Student: How does a binder grip a face where exposed glycines and small nonpolar patches lie among charged and polar side chains? The target is a pentapeptide repeat-containing protein from Oerskovia.

Target: MTTVPPRIKRLRAGVRTAGDAAVLGAEERRHDERFEGADLSHTDLSDITFERCDLVGLSLHQADLRAATFSESRLERIDAPVLSAPRSVWHDVVLDGSRIGSAELYESGWRSVELVDCKLGYVNLRGATIRDLRLTRCTVDELDLTNAQATRVAFEDTAVDHLVLASARLVHVDLRGAVLRRITSIERLAGATVSPAQLVDLAPLFAAELGIRVEG

Starting 70-residue minibinder: LTEEEKLELLEIPESMQRIFDDYIADQNAEQGDRVSEEEKRRQRDDIRRGFRRALALRLRQKLGDFRARR

Predicted structure:
């Protein structure tokens, strides 16, 4: 059977009015605005909704984004040593040119999301539900999918140093565009696709998991 | 102990330390001389506290995994 690629909707251009980031707060609903160049570090943005918004050049270090919703929105040049967004929702989103040291995204929901040109340290997606995700030209030090359900995920020119799959459920997860070094719970790779070359590269990891010694 | 004081006691694992160091290096390179050494130190300390909070969360989640299996 052929691996099904992620189904990514292109964001439509539209009119965005200039928004004042300084007044953003918890539980607000913002739409059709562009927020640019603000430092929102340590700001309470819990349960905030951004619909058809552009978030550009923002610092989000330890902003509280618990249960925040991003819909039909573009985030660009985000700087967040720690992004705190547990139980957040990301529907029809592009994250572009951004740098995140530790992304707390446990129990989040993802649908039709593209990450492009991002540098990501630790990505905590424990318990997340992911449908249609692509990473293009990204680097990720650790991608933790413990207890996650991921359907139609692909990578293009992307490095993932450590992939953690404890109790993960994968369907149409295409790893052929990723460079992988370590995989935890490699038996959970059921539902993933690798290339023949990747299979050769990963053989030592499979052997180690099975207790097979390899001696020259 | 306060929550902040508890966080200061956490030993950051080597992998997370590398991520932190890399982030700081990138930030310093972008800032150059435009940001004072005192402000850089304040930013670094704030970022380190954030990483410690993330570590504490990770440890609680792993402890929860262990308890659920028992």
């Amino acid at each position: 059977m052929t691996t099904v690629p992620p189904r990514i909707k292109r964001l439509r251009a539209g009119v965005r009015t200039a928004g004042d980031a300084a007044v953003l707060g918890a539980e607000e609903r913002r739409h059709d605005e562009r927020f640019e160049g603000a430092d929102l570090s340590h700001t309470d943005l819990s349960d905030i909704t951004f619909e058809r918004c552009d978030l550009v050049g923002l610092s989000l270090h330890q902003a509280d984004l618990r249960a925040a919703t991003f819909s039909e929105s573009r985030l660009e040049r985000i700087d967040a040593p720690v992004l705190s967004a547990p139980r957040s929702v990301w529907h029809d989103v592009v994250l572009d040119g951004s740098r995140i040291g530790s992304a707390e995204l446990y129990e989040s929901g993802w649908r039709s999301v593209e990450l492009v040109d991002c540098k990501l340290g630790y990505v905590n997606l424990r318990g997340a539900t992911i449908r249609d995700l692509r990473l293009t030209r990204c680097t990720v030090d650790e991608l933790d999918l413990t207890n996650a359900q991921a359907t139609r995920v692909a990578f293009e020119d992307t490095a993932v140093d450590h992939l953690v799959l404890a109790s993960a459920r994968l369907v149409h997860v295409d790893l052929r565009g990723a460079v992988l070094r370590r995989i935890t719970s490699i038996e959970r790779l059921a539902g993933a696709t690798v290339s023949p070359a990747q299979l050769v590269d990963l053989a030592p990891l499979f052997a180690a998991e099975l207790g097979i010694r390899v001696e020259g | 102990l306060t929550e902040e004081e508890k966080l200061e006691l956490l030993e950051i694992p080597e992998s997370m330390q590398r991520i932190f160091d890399d982030y700081i290096a990138d930030q310093n390179a972008e800032q150059g001389d435009r940001v004072s050494e005192e402000e850089k130190r304040r930013q670094r300390d704030d970022i380190r506290r954030g990483f410690r909070r993330a570590l504490a969360l990770r440890l609680r989640q792993k402890l929860g995994d262990f308890r659920a299996r028992r």

Tutor: It has to cover the nonpolar surface while finding partners for the polar groups it buries, here using two helices. Every structure and effect on binding we discuss is computed, not measured. Each mutant is compared with the incumbent, the best design so far.

Student: Binder Phe51 rests on target Pro81, Val82 and Gly101, and binder Leu57 on target Glu104 and Tyr106. F51N+L57Q: good idea or bad idea for binding?

Tutor: Bad idea; predicted binding drops sharply. No reliable bound arrangement emerges. Amides probably replace these nonpolar contacts poorly, though neither change can be blamed alone.

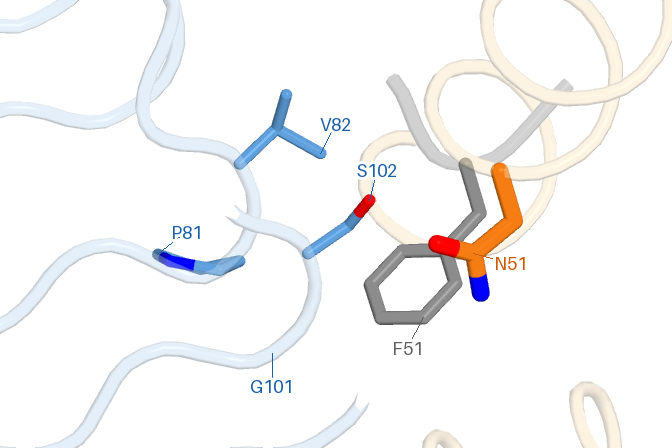
F51N, overlaid on the incumbent's pose, with the old side chain gray, the new one orange, and target Pro81, Val82, Gly101 and Ser102 blue. Only one of the repeated predictions is pictured each time, with dashes for its possible hydrogen bonds; the text goes by what most predictions agree on, which may be fewer bonds.

Student: Binder Asp46 hydrogen-bonds to target His42 and, through its backbone, His61. Binder Arg67 has no steady partner. Should D46Y+R67A count as a gain-of-binding mutant?

Tutor: No, it is predicted to lose heavily. The tyrosine bonds to His42 and lies against both histidines, while binder Tyr23 loses its bond to target Arg99's backbone. These contacts hardly explain so large a loss.

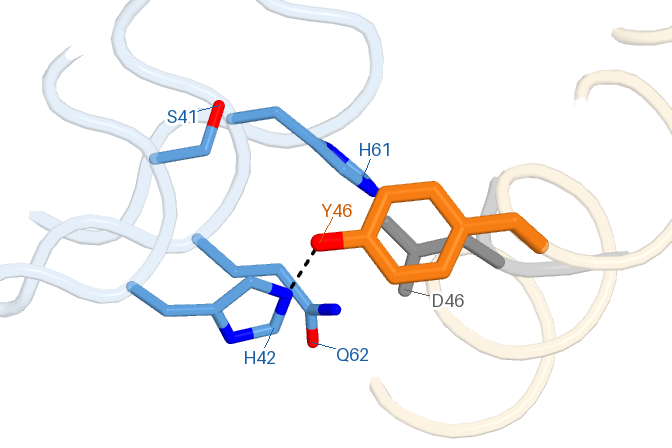
D46Y beside target Ser41, His42, His61 and Gln62.

Student: Binder Ile19 covers target Gly101, Gly121 and Asp141, while binder Gly50 grazes target His61, Gln62 and Val82. Where does I19S+G50M stand?

Tutor: Far behind the incumbent in predicted binding. The serine touches Gly121 and bonds to Asp141, and the methionine reaches Val82. However, binder Asp46 loses its histidine bonds and binder Phe51 leaves target Pro81. Added bulk may displace the second helix.

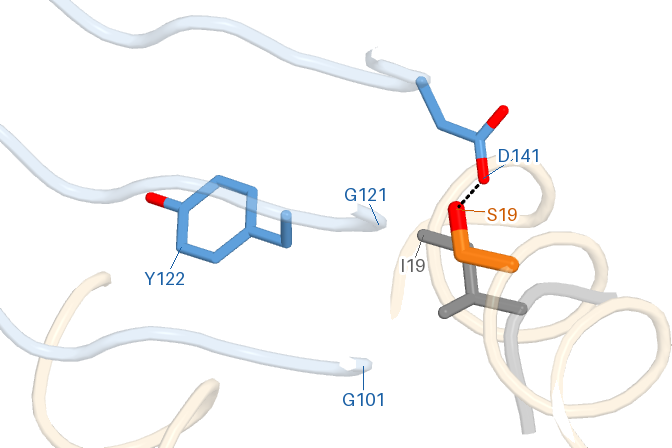
I19S near target Gly101, Gly121, Tyr122 and Asp141.

Student: Binder Ile47 touches target Pro81, and binder Arg58 lies against target Tyr122. Should I prioritize I47L+R58Q?

Tutor: No, deprioritize it; computed binding falls steeply. Leucine still meets Pro81, but glutamine only brushes Tyr122, and binder Phe51 loses target Val82. The shorter reach, the altered branching or both may loosen the fit.

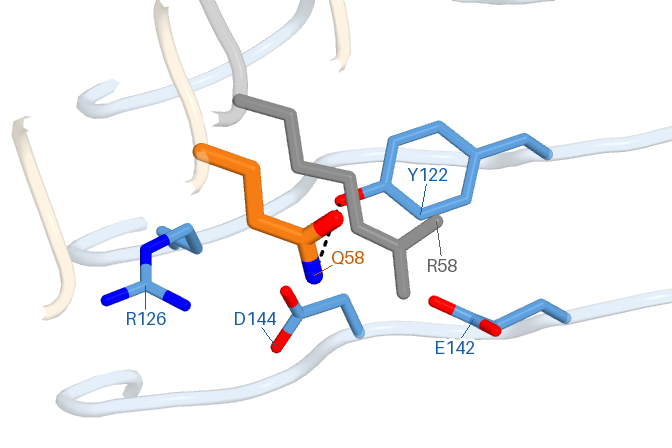
R58Q with target Tyr122, Arg126, Glu142 and Asp144.

Student: Back to binder Ile19, over the target's glycines, and binder Gly50, skimming the surface. I19H+G50T: good idea or bad?

Tutor: Bad; modelled binding drops a long way. Histidine sits instead on target Arg99 and Ile100 and bonds to Asp79. Threonine meets target His61 and Val82 and bonds to Gln62. Binder Tyr23 loses its bonds to target Asp79 and Ala80, suggesting that the new contacts come at the cost of a shifted first helix.

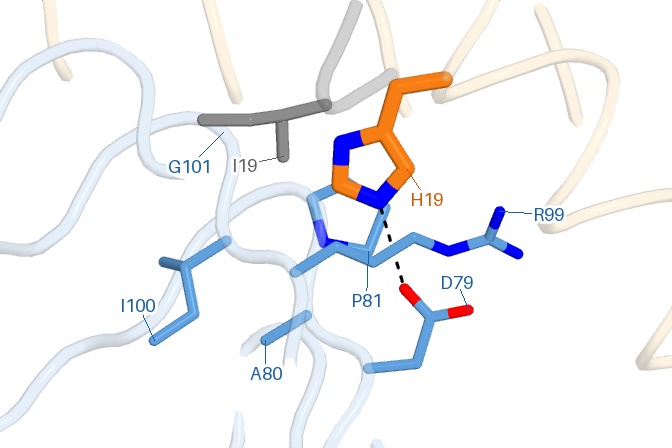
I19H near target Asp79, Arg99 and Ile100, with the old binder overlaid on the new pose.

Student: Binder Glu30 forms a salt bridge with target Arg99, and binder Arg49 has no lasting contact. Does E30K+R49S gain binding?

Tutor: No, the predicted effect is about neutral, so the incumbent stays. Neither new residue holds the target. The bridge seems dispensable, perhaps because water competes for those charges.

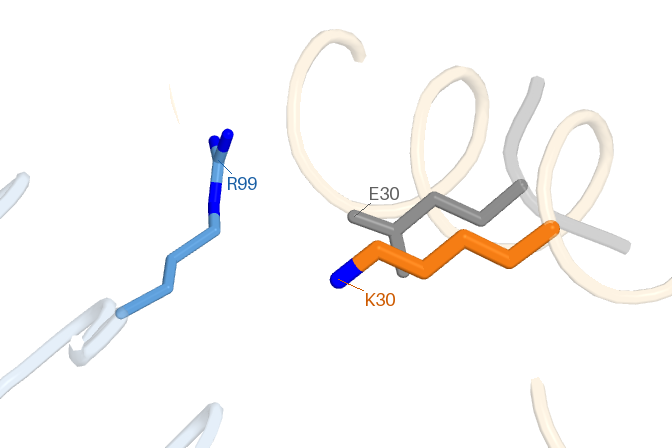
E30K beside target Arg99.

Student: Binder Ala54 only skims target Ser102 and Glu104. Where does A54N stand?

Tutor: About level with the incumbent in the predictions, and it isn't kept. Asparagine bonds to Ser102's side chain and backbone and leans on Glu104, but binder Phe51 loses target Pro81. The new bonds may merely repay the cost of stripping water from the amide.

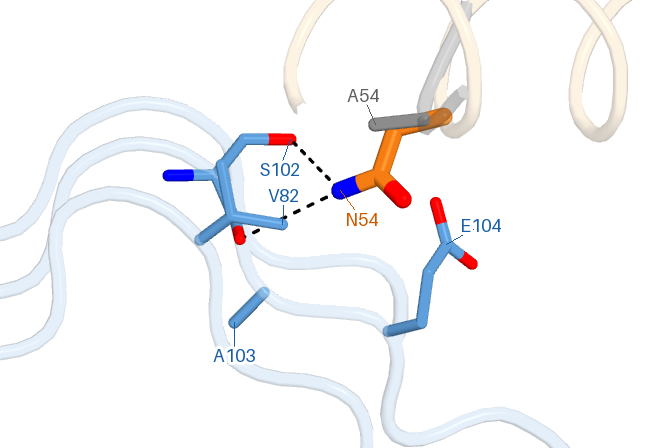
A54N among target Val82, Ser102, Ala103 and Glu104.

Student: Binder Tyr23 bonds to target Asp79 and the backbones of Ala80 and Arg99, also covering Pro81, Ile100 and Gly101. Should I prioritize Y23M?

Tutor: No particular reason; expected binding is about unchanged, and tyrosine stays. Methionine rests on Asp79, Pro81 and Arg99, while binder Met16 takes over target Gly101 and Gly121 from binder Ile19. That repacking may offset the lost bonds.

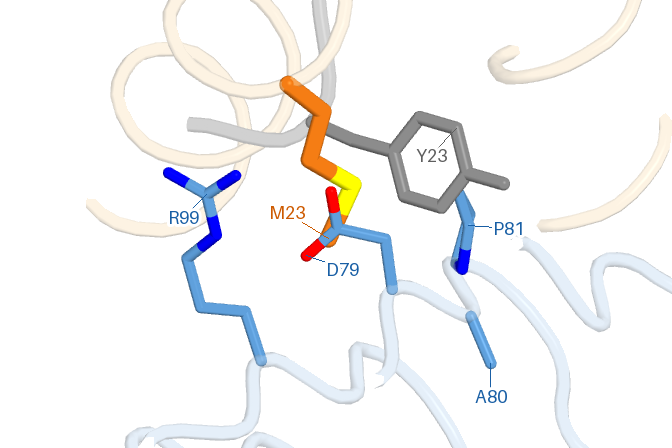
Y23M near target Asp79, Ala80, Pro81 and Arg99, with the old binder overlaid on the new pose.

Student: Binder Asp46 holds the target's histidines, and binder Leu57 meets target Glu104 and Tyr106. Is D46N+L57S a good idea?

Tutor: No; predicted binding drops. Asparagine scarcely reaches the histidines, and serine only grazes Tyr106. Both changes thin the second helix's contacts, so either could contribute.

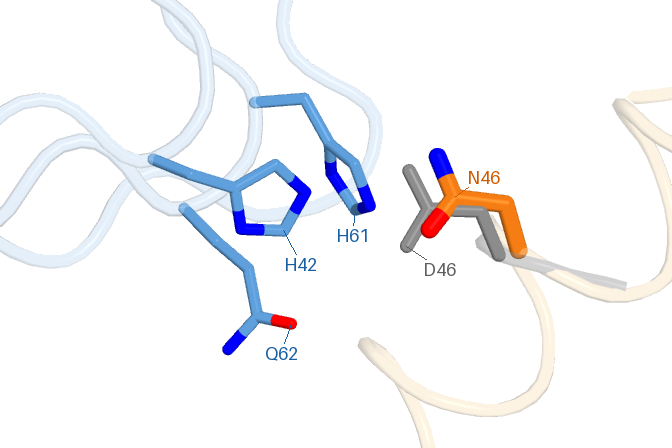
D46N beside target His42, His61 and Gln62.

Student: Does L57M, replacing that same leucine over target Glu104 and Tyr106, count as a gain?

Tutor: No, it is computed to be roughly neutral and isn't adopted. Methionine keeps Tyr106, while binder Ala54 picks up Glu104. Another sizeable nonpolar side chain apparently serves as well.

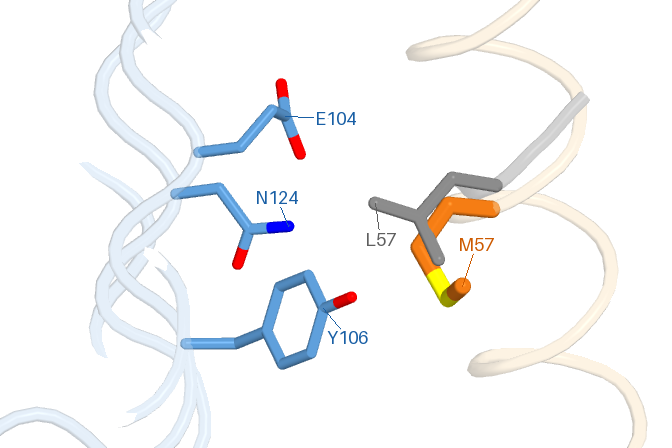
L57M with target Glu104, Tyr106 and Asn124.

Student: Binder Asp21 has no steady partner, while binder Asp46 bonds to target His42 and His61. Where does D21E+D46Y stand?

Tutor: Ahead in predicted binding, and it becomes the incumbent. The glutamate stays free, while tyrosine bonds to His42 and lies against both histidines, plausibly giving their rings a broader surface. Binder Glu11 gains a salt bridge with target Arg182. Yet D46Y also appears in the unfavorable mutant with R67A, so the accompanying change matters, and tyrosine cannot take sole credit.

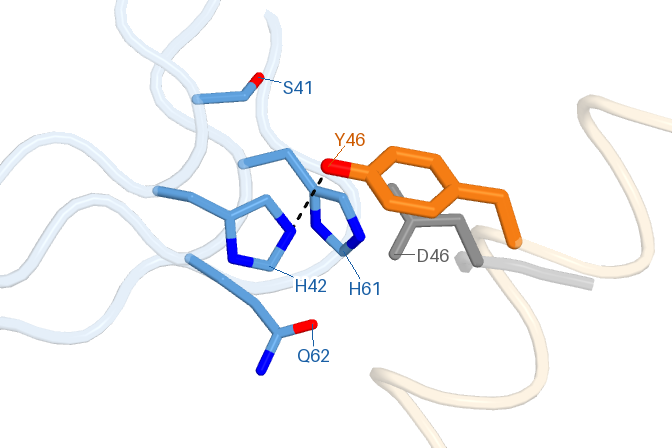
D46Y with target Ser41, His42, His61 and Gln62.

Student: Binder Tyr23 still bonds to target Asp79, and binder Gln61 bonds to target Asn124 and Arg126. Should I prioritize Y23F+Q61I?

Tutor: No; predicted binding falls drastically. There is no dependable complex to inspect. Both changes remove hydrogen-bonding groups, but since Y23M is tolerated, losing the hydroxyl alone seems an incomplete explanation.

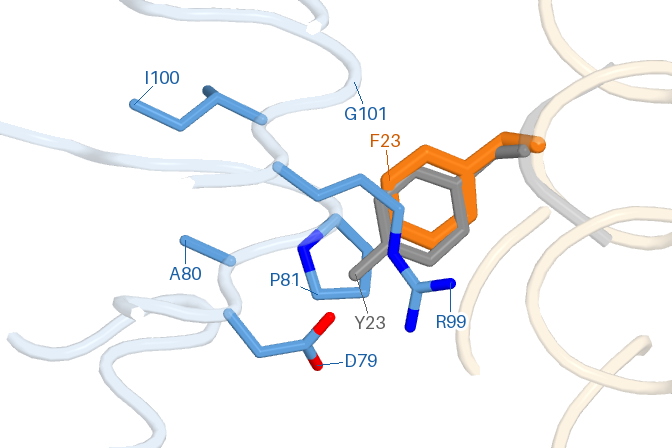
Y23F among target Asp79, Ala80, Pro81 and Arg99.

Student: Binder Glu11 pairs with target Arg182, and binder Arg58 now bridges to target Glu142 while lying on Tyr122. E11L+R58V: good idea or bad?

Tutor: Bad; expected binding plunges. The binder cannot be placed with confidence. Removing the salt bridges is a plausible cause, though their separate worth is unknown.

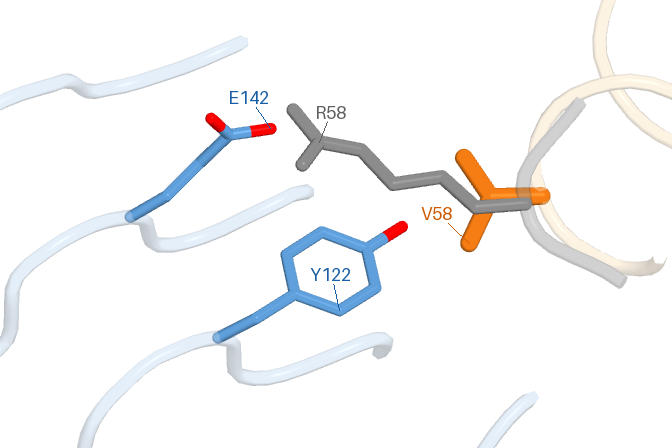
R58V, overlaid on the incumbent's pose, near target Tyr122 and Glu142.

Student: Binder Arg53 hydrogen-bonds to target Gln62. Is R53E a gain-of-binding mutant?

Tutor: Yes, it gains predicted binding and becomes the incumbent. Glutamate also bonds to Gln62, whose amide can both donate and accept, and binder Asp22 gains a salt bridge with target Lys119. Negative charge may suit this spot better, but the local contacts don't show why.

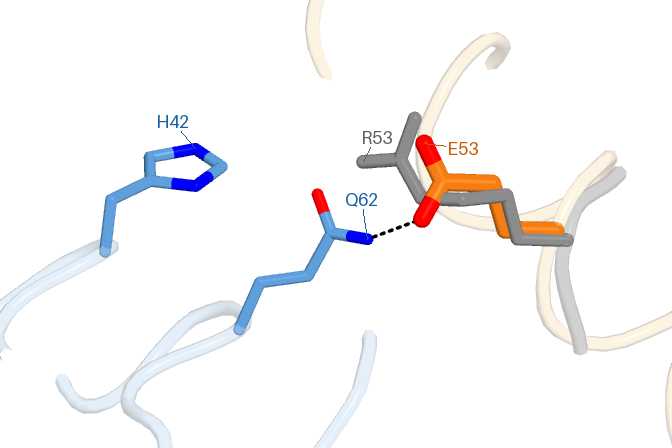
R53E beside target His42 and Gln62.

Student: Binder Glu11 still pairs with target Arg182, and binder Arg58 with target Tyr122 and Glu142. Where does E11Q+R58F stand?

Tutor: Far behind the incumbent, by prediction. No trustworthy pose appears. An amide and an aromatic ring apparently cannot stand in for the charged residues, at least together.

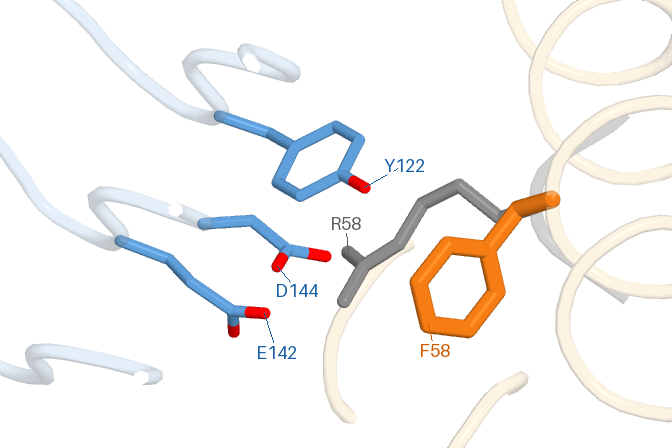
R58F near target Tyr122, Glu142 and Asp144.

Student: Which design comes out best overall?

Tutor: The one carrying D21E+D46Y+R53E, with far better predicted binding than the start.

Final sequence: LTEEEKLELLEIPESMQRIFEDYIADQNAEQGDRVSEEEKRRQRDYIRRGFREALALRLRQKLGDFRARR

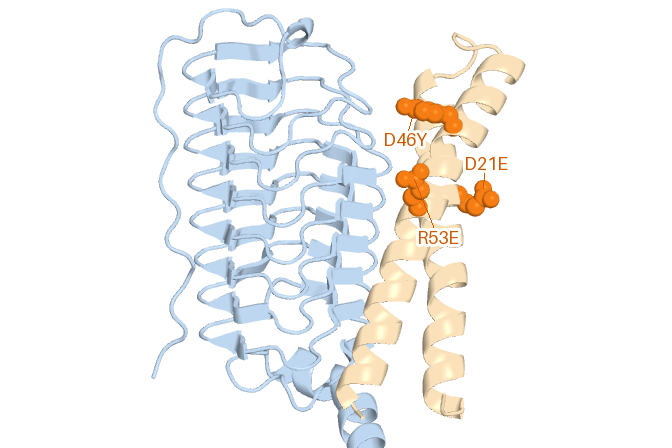
The final complex, with the target pale blue, the binder pale orange, and the side chains from D21E+D46Y+R53E as orange spheres.

Student: So what does this target want?

Tutor: The predictions favor a nonpolar center. Binder Ile19 covers target Gly101 and Gly121, while binder Tyr23, Ile47 and Phe51 gather around target Pro81. Methionine is tolerated at binder position 23 or in place of Leu57.

Around that center they favor matched polar partners: binder Tyr46 against the target's histidines, in a design that has Glu21 and keeps Arg67; binder Glu53 at target Gln62; binder Gln61 at target Asn124; binder Arg58 at target Tyr122 and Glu142; and binder acids facing target Lys119, Arg126 and Arg182.

They disfavor making binder positions 19, 51 and 57 polar, enlarging Gly50, and replacing Glu11, Arg58 or Gln61. Each warning comes from paired changes, so it marks a risk without isolating a cause.